Side-chain substitutions in a minibinder against an HTH gntR-type domain-containing protein

The target is an HTH gntR-type domain-containing protein from Streptomycetaceae.

Target sequence: MMSERIDRLVEHIRRVVQDGSWPVGAVLNRTSMQVRFRESEWVVQEAVLILRQQGVLEMRPGVGVRPKQQGRTWRRAECPHLKWVRTATVVRERITAGRYRPGDCIPPARALAAELGAHYQTVRTGLLHLEEEGLLTRSGTRWCVAGAPPARPAPAAAGRRPAT

Starting minibinder sequence: MSEELEKFSPEQRKVLEKLSPEEFEELMRDPDSVTAQAMLRKYSSLSPEEQARKLREYVSRYAPYAAMARFLSQ

Backbone model:
């Protein structure tokens, strides 16, 4: 049972590497490996050991694992985990999905920090970048989605367009 | 492909044409091109080259994270 899970994970990761769905330069730490592949720390550790011995993955202790790349050394710039970018991405996705609509004020930065498990200053930095991009504007103490709010909500698609 | 461009003015299309194909594809991954529209609207008084530079900066900042996020969501 345990060895079968390890074997299945090894084959799964091999396919992910072979089909190119593991992004170039993307490094997964121990926790991200467990989340992405939905396996325990032990199963991940054993599968990674096998895949390293097979030349499929490479690992840097304290950093993580990535697909083995011929002759390439690890660089600091290949760790793309700016904390505020994650926050900005979440809020942008909520805007594009319609959860926050033009004219809506989004939750205060402290509430977003609590919700996202992020430090307040990280969230604030992400919101400032969204403002620089023109997606948010300041309204008093709140950030609000840029643009004019819809004239009226209609559950039966009315087809009206707001002023441009 | 060219249908995505219909929502942009001729002047905005001139800005978008300054992007590499890879930069353009990454920029258009946003649903309804919301960020591109917001940036082109906000910076419409800048030169086309300066507007393109701001779009390229956005793409370079977010593309690696977006690729990782897509990978992790599988």

All structures and binding effects described here are predicted by computation, not measured in a laboratory.

Introduced into the starting binder, P64K and A67F are predicted to impair binding severely. Both lie in helix 5, where P64 has no lasting contact with the target and A67 rests against target P23. The variant cannot be placed reliably on the target. A phenyl ring may be too large for the space beside P23, but its effect cannot be separated from that of replacing the proline.

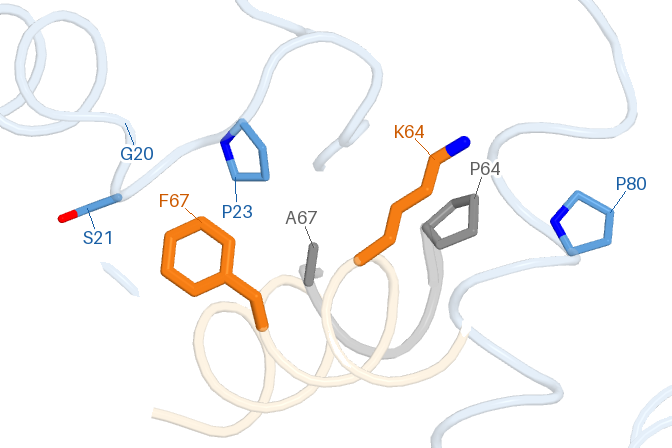
Binder A67F and P64K near target G20, S21, P23 and P80, with old side chains in gray, new ones in orange and target residues in blue. Only one of the repeated predictions is pictured each time, with dashes for its possible hydrogen bonds; a bond that most other predictions lack is treated as absent in the text.

Taken together, Y58H and Q74R appear to disfavor binding in the model. Binder Y58, in helix 5, lies against target R92 and E133 and hydrogen-bonds to R92. The shorter histidine reaches only E133, bonding to it, while binder Y62 loses its own bond to that glutamate. At the binder's C terminus, Q74 hydrogen-bonds to target R36, whereas R74 sets one positive charge beside another, a likely source of repulsion.

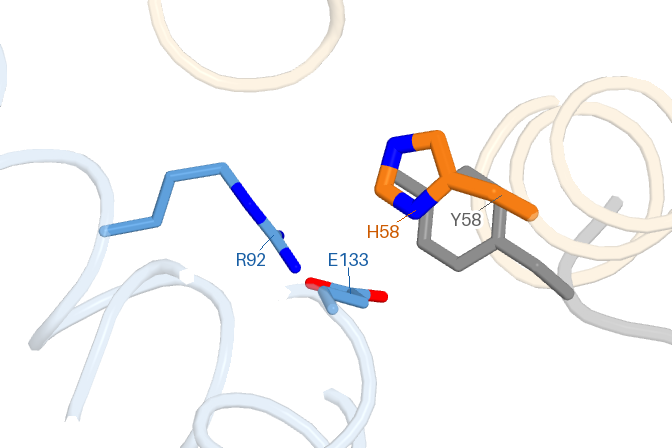
Binder Y58H beside target R92 and E133.

Y65E with M68F makes predicted binding much weaker. In the parent sequence, binder Y65 covers target V85, R86 and T89, and binder M68 meets target A26 and L28. No dependable binding mode emerges for the variant. Glutamate plausibly makes a poor substitute for a broad aromatic face, and rigid phenylalanine may not fit where methionine can bend.

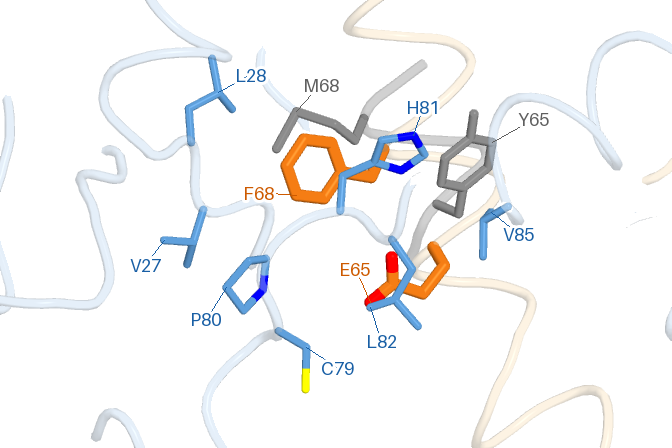
Binder M68F and Y65E among target residues including L28, H81, L82 and V85.

Swapped into the parent sequence, Y58E and Q74E sharply impair modelled binding. Binder Y58 and Q74 hydrogen-bond to target R92 and R36, respectively, so glutamates might seem natural partners, yet the complex becomes uncertain. Y58 also leans on target E133, and an acid there may exchange useful ring packing for charge repulsion.

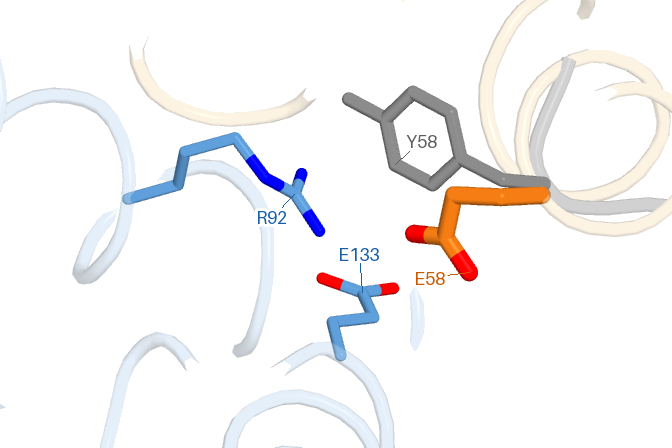
Binder Y58E with target R92 and E133, the variant overlaid on the parent's pose.

As a group, Y58L, Y62F, P64A and F71I are computed to disfavor binding strongly, leaving no trustworthy arrangement of the two proteins. The first two remove the hydroxyls of tyrosines that both hydrogen-bond to target R92. F71I takes away a ring nestled among target V16, S21, W22, P23, L28 and R36, while P64A alters a residue without a regular partner. Hydrophobic character alone seems insufficient, although no single substitution can be blamed.

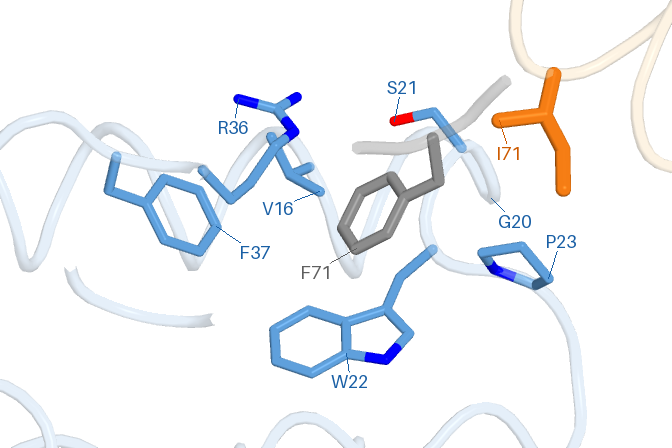
Binder F71I, superimposed on the parent's pose, near target V16, W22, P23 and R36.

V34I makes predicted binding stronger. In helix 4 of the binder, valine touches target T96, whereas isoleucine, one carbon larger, settles against target I95 and L135. Better filling of this nonpolar patch is the likely benefit. Helix 5 adjusts as well: binder R61 gains a salt bridge to target E132, binder Y62 loses its bond to target E133, and binder Y65 moves from target R86 and T89 to C79 and H81. V34I becomes part of the parent sequence.

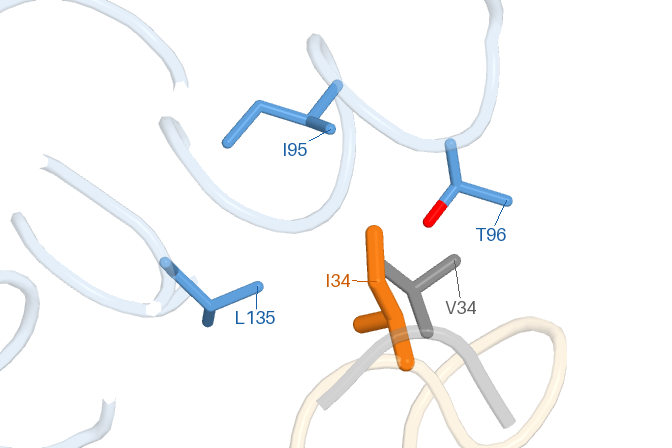
Binder V34I with target I95, T96 and L135.

Placed in this new parent, S45D and M68L impair computed binding. Binder position 45 lies in a loop and engages the target neither before nor after. Binder M68 now fits against target A26, A77 and L82, but the shorter leucine only grazes that area. Binder Y62 also loses its hold on target R92, and binder Y65 leaves target C79, suggesting that helix 5 sits less snugly.

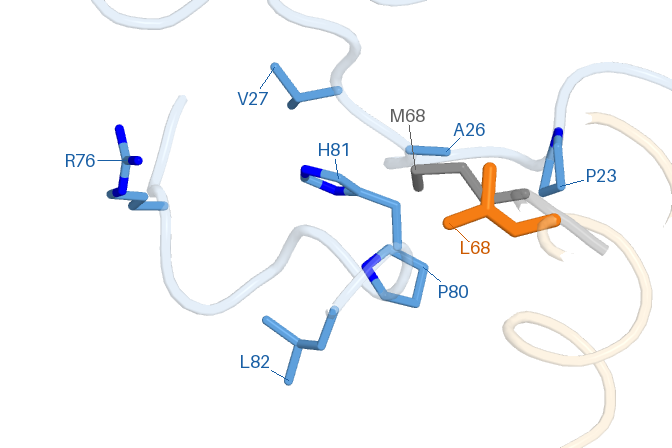
Binder M68L near target P23, A26, P80, H81 and L82.

In combination, R29F and Y62K appear to disfavor binding heavily in the prediction. Binder Y62 lies against target V85 and R92 and hydrogen-bonds to T89 and R92; the lysine gives all this up for a glancing contact with target H129. Position 29, in binder helix 3, stays off the interface with either side chain. The uncompensated loss of the tyrosine's contacts is a plausible cause, though R29F could act through the binder's own fold.

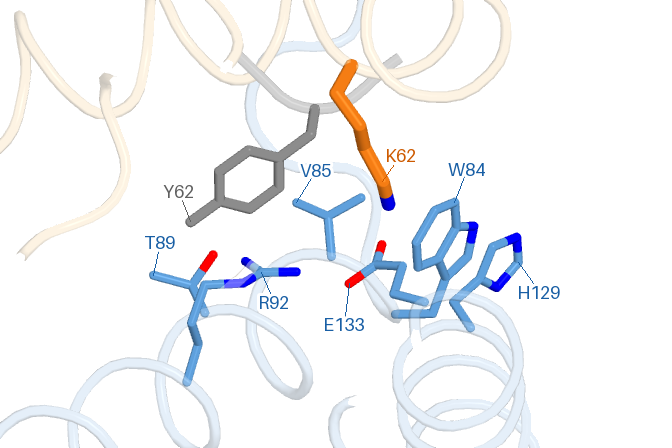
Binder Y62K with target V85, T89, R92 and H129 among the surrounding residues.

A38D, K42Q, R61Y and Y62G make modelled binding far weaker, and the binder finds no well-defined position. In helix 4, aspartate puts a charge where A38 fits against target G134 and L135, and glutamine replaces a lysine bonded to the backbone of target E131 and E132. In helix 5, R61Y removes the charge that pairs with target E132, while Y62G deletes a contacting ring and may loosen the helix. Any of these could contribute.

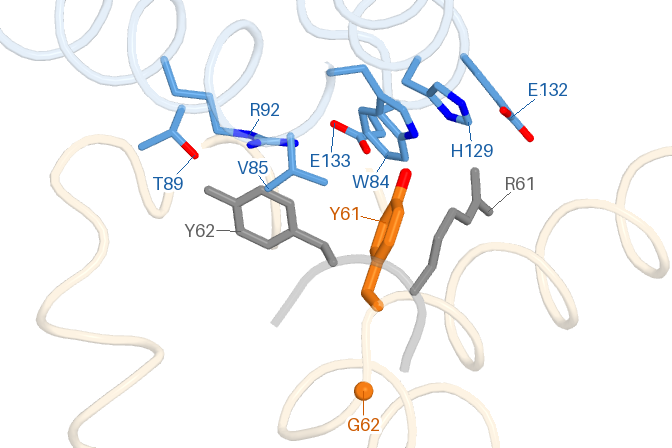
Binder R61Y and Y62G, overlaid on the parent's pose, near target W84, R92, H129 and E132.

Added to the parent sequence, A66I is predicted to impair binding. The binder's alanine only brushes target V85 and T89, and the larger isoleucine makes no persistent contact at all. Binder M68 picks up target L28, but the salt bridge between binder R61 and target E132 disappears. A side chain branched so close to the backbone may disturb helix 5 without reaching a useful partner.

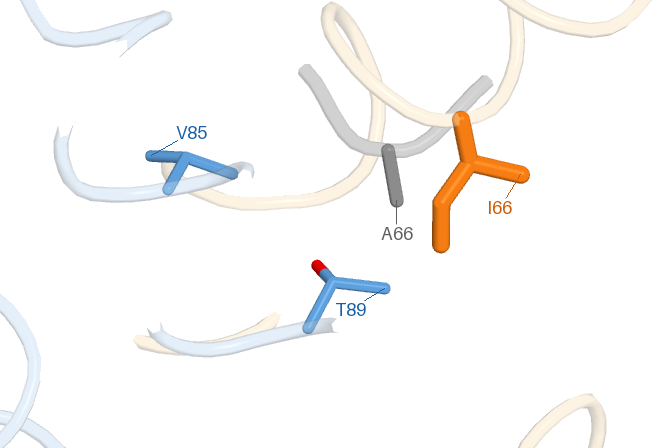
Binder A66I beside target V85 and T89.

Taken as a pair, R61E and Y62K appear to favor binding in the model. Binder K62 takes over the former role of R61: it lies along target W84 and H129, hydrogen-bonds to H129 and forms salt bridges with E132 and now E133 too. Binder E61 merely skims target H81, and binder L72 gains contact with target R86.

The same lysine fares badly alongside R29F, with R61 still present. One reading is that two adjacent cations compete for one acidic site, so that replacing the arginine lets the lysine in. Both substitutions are carried forward with V34I.

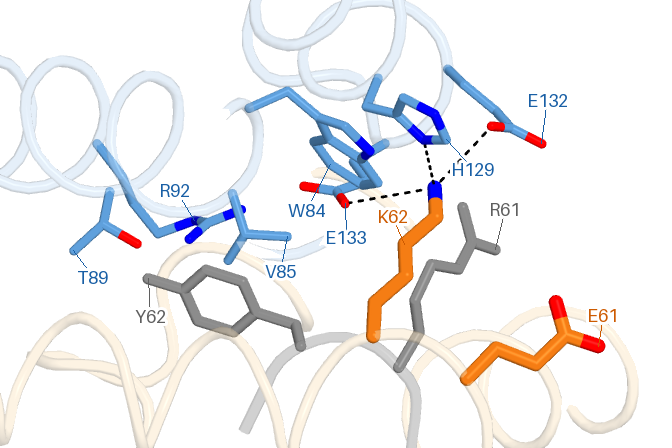
Binder Y62K and R61E with target residues including W84, H129, E132 and E133.

K62N makes predicted binding much weaker, with no reliable model of the complex. Asparagine is short and neutral, so it cannot reproduce the lysine's salt bridges to target E132 and E133 and probably cannot stretch along W84 and H129. Since nothing else changes, this parent evidently depends on binder K62.

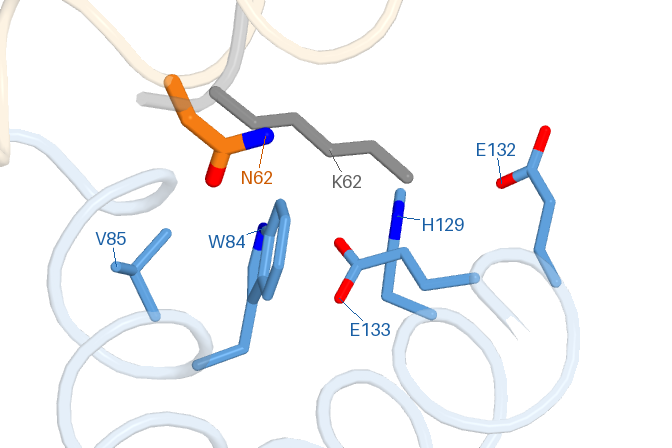
Binder K62N, set onto the parent's pose, near target W84, H129, E132 and E133.

Built into the parent sequence, E61I, Y65M, M68R and L72F greatly impair computed binding. Binder Y65 spans target R75, C79, H81, L82 and V85, whereas methionine meets W84 and V85. Binder M68 lies among target A26, R75, R76, A77 and L82, but arginine keeps only A26, perhaps repelled by the target's arginines. Binder residue 72 trades target L28 and R86 for S32 and V35, and binder I61 finds no regular partner. The thinner packing around target residues 75 to 82 probably matters.

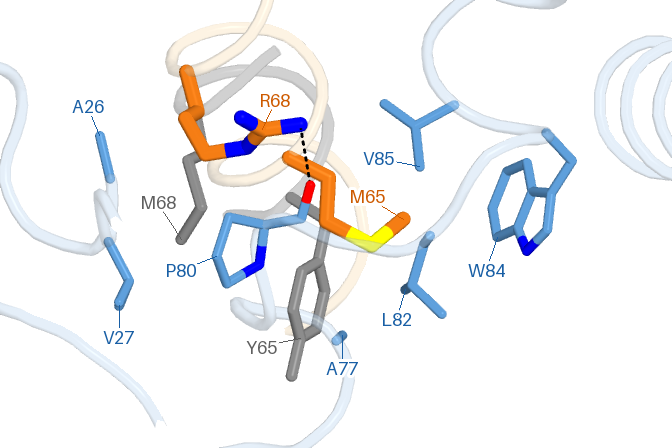
Binder M68R and Y65M near target A26, A77, L82, W84 and V85.

Collectively, R41Y, P64T, F71L and Q74E are predicted to disfavor binding strongly. In the parent, binder R41 in helix 4 bonds to the backbone of target G134, and binder P64 touches target R75. Binder F71 fills the site around target W22, and binder Q74 bonds to target R36 and R38. The variant's placement is too uncertain to show which of these interactions fail.

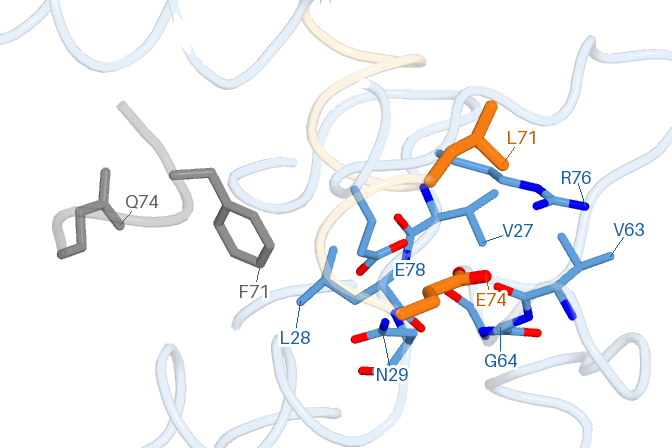
Binder F71L and Q74E, superimposed on the parent's pose, with target residues including V27, L28, V63 and R76.

F71T with Q74E makes modelled binding far weaker. Neither new residue stays in contact with the target. Further back along the binder, P64 loses target R75, and Y65 loses target R75 and H81. Small, polar threonine is unlikely to fill the phenylalanine's site, which may release this end of helix 5. The glutamate forms no lasting pair with target R36 and may share the blame.

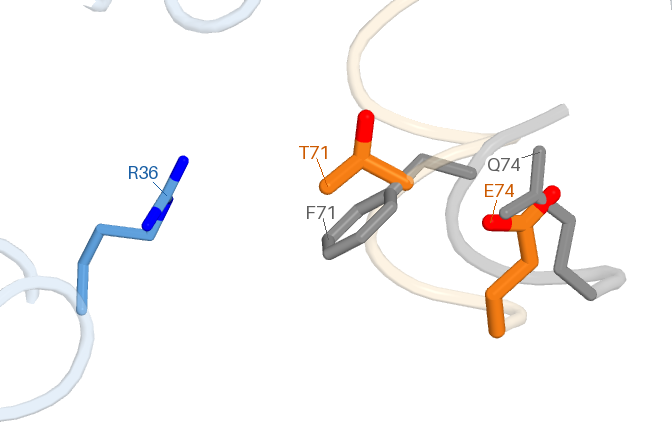
Binder F71T and Q74E with target R36, the parent binder overlaid on the variant's pose.

Swapped into the parent sequence, Y58F and E61D severely impair predicted binding, and no convincing complex forms. Both are conservative, removing only a hydroxyl and a methylene. In this parent, binder Y58 simply rests on target E133 and binder E61 hardly reaches target H81, so the contacts do not explain so large a loss.

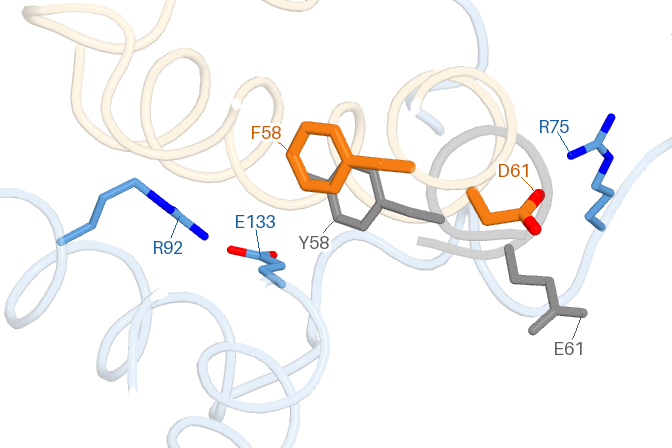
Binder Y58F and E61D with target R75, R92 and E133.

Taken together, K62Q, A66Y, M68L and A69W appear to favor binding in the computation. Binder Q62 gives up the lysine's salt bridges, but binder Y66 now lies across target V85, A88, R92 and E133 and hydrogen-bonds to E133, much as Y62 does in the starting binder. Binder W69 sets a larger surface against the alanine's partners, target V85, R86 and T89, while binder L68 retains only target L82. Elsewhere, binder D30 gains a salt bridge to target R92, binder R41 reaches target A146, and binder Y43 adds a hydrogen bond to target E132.

The new rings may outweigh losses at positions 62 and 68, since K62N and the earlier variant containing M68L both do poorly without them. No variant isolates their contribution, however. All four substitutions enter the parent sequence.

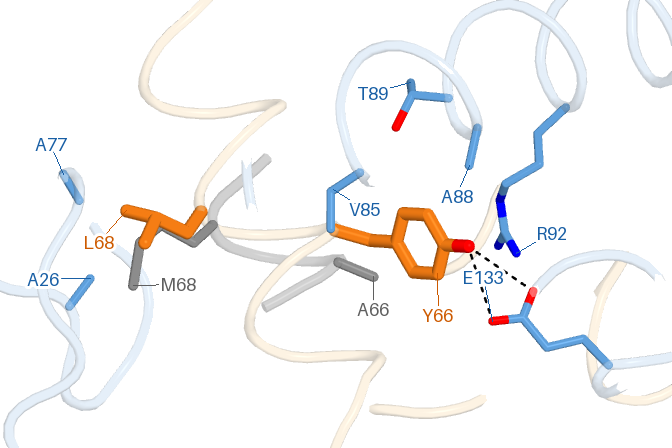
Binder M68L and A66Y near target A26, A77, V85, A88, R92 and E133.

P31I, K54G, A67M and F71W make predicted binding much weaker, leaving the binder's position unresolved. Binder P31, in a loop, has only a faint contact with target T96. K54G removes a salt bridge to target E132 and puts a flexible glycine in helix 5. A67M and F71W both enlarge side chains that adjoin target P23, and may overcrowd that site.

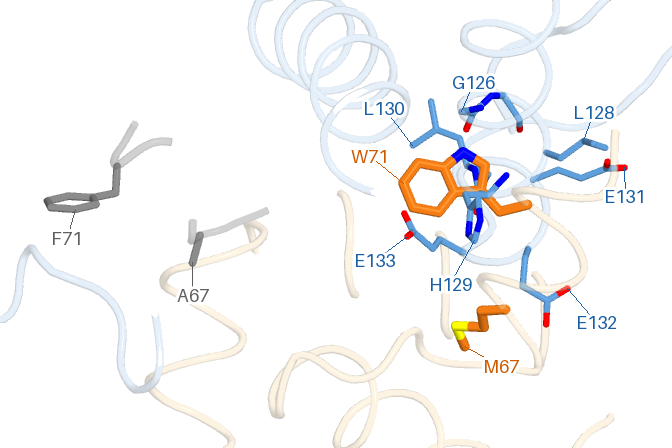
Binder F71W and A67M, overlaid on the parent's pose, with target residues G126 through E133.

The best design overall carries V34I, R61E, Y62Q, A66Y, M68L and A69W. It is predicted to bind far better than the starting sequence, with a confidently modelled interface.

Final sequence: MSEELEKFSPEQRKVLEKLSPEEFEELMRDPDSITAQAMLRKYSSLSPEEQARKLREYVSEQAPYYALWRFLSQ

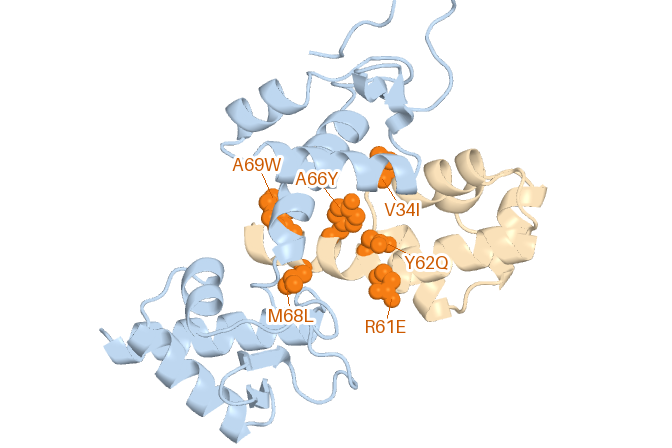
The whole final complex, with the target in pale blue, the binder in pale orange and side chains that differ from the start as orange spheres.

The predictions favor a binder that holds this target mainly through two helices. On helix 4, they favor isoleucine at position 34 against target I95 and L135, the only gain traced to a single substitution. The best design also keeps a small A38 against target G134 and L135, a hydrogen bond from binder T35 to target R92, and bonds from binder M39, R41, K42 and Y43 to the target backbone between E131 and G134.

On helix 5, they favor a side chain that reaches the area around target E133. This can be a tyrosine lying over target V85 and R92, from binder position 62 or 66, or a lysine at 62 when position 61 is glutamate. Aromatic binder residues at 65 and 69 cover the neighboring surface from target R75 to T89. Binder Y58, A67, F71 and Q74 are best retained, with F71 filling the largely nonpolar site around target W22. Every variant altering them fares worse, although always with other substitutions present.

The predictions argue against isoleucine at binder position 66, and against shortening K62 without supplying other contacts. More tentatively, they discourage adjacent cations at 61 and 62, charges at the packing positions 38, 58, 65 and 68, and a charged side chain of either sign at 74.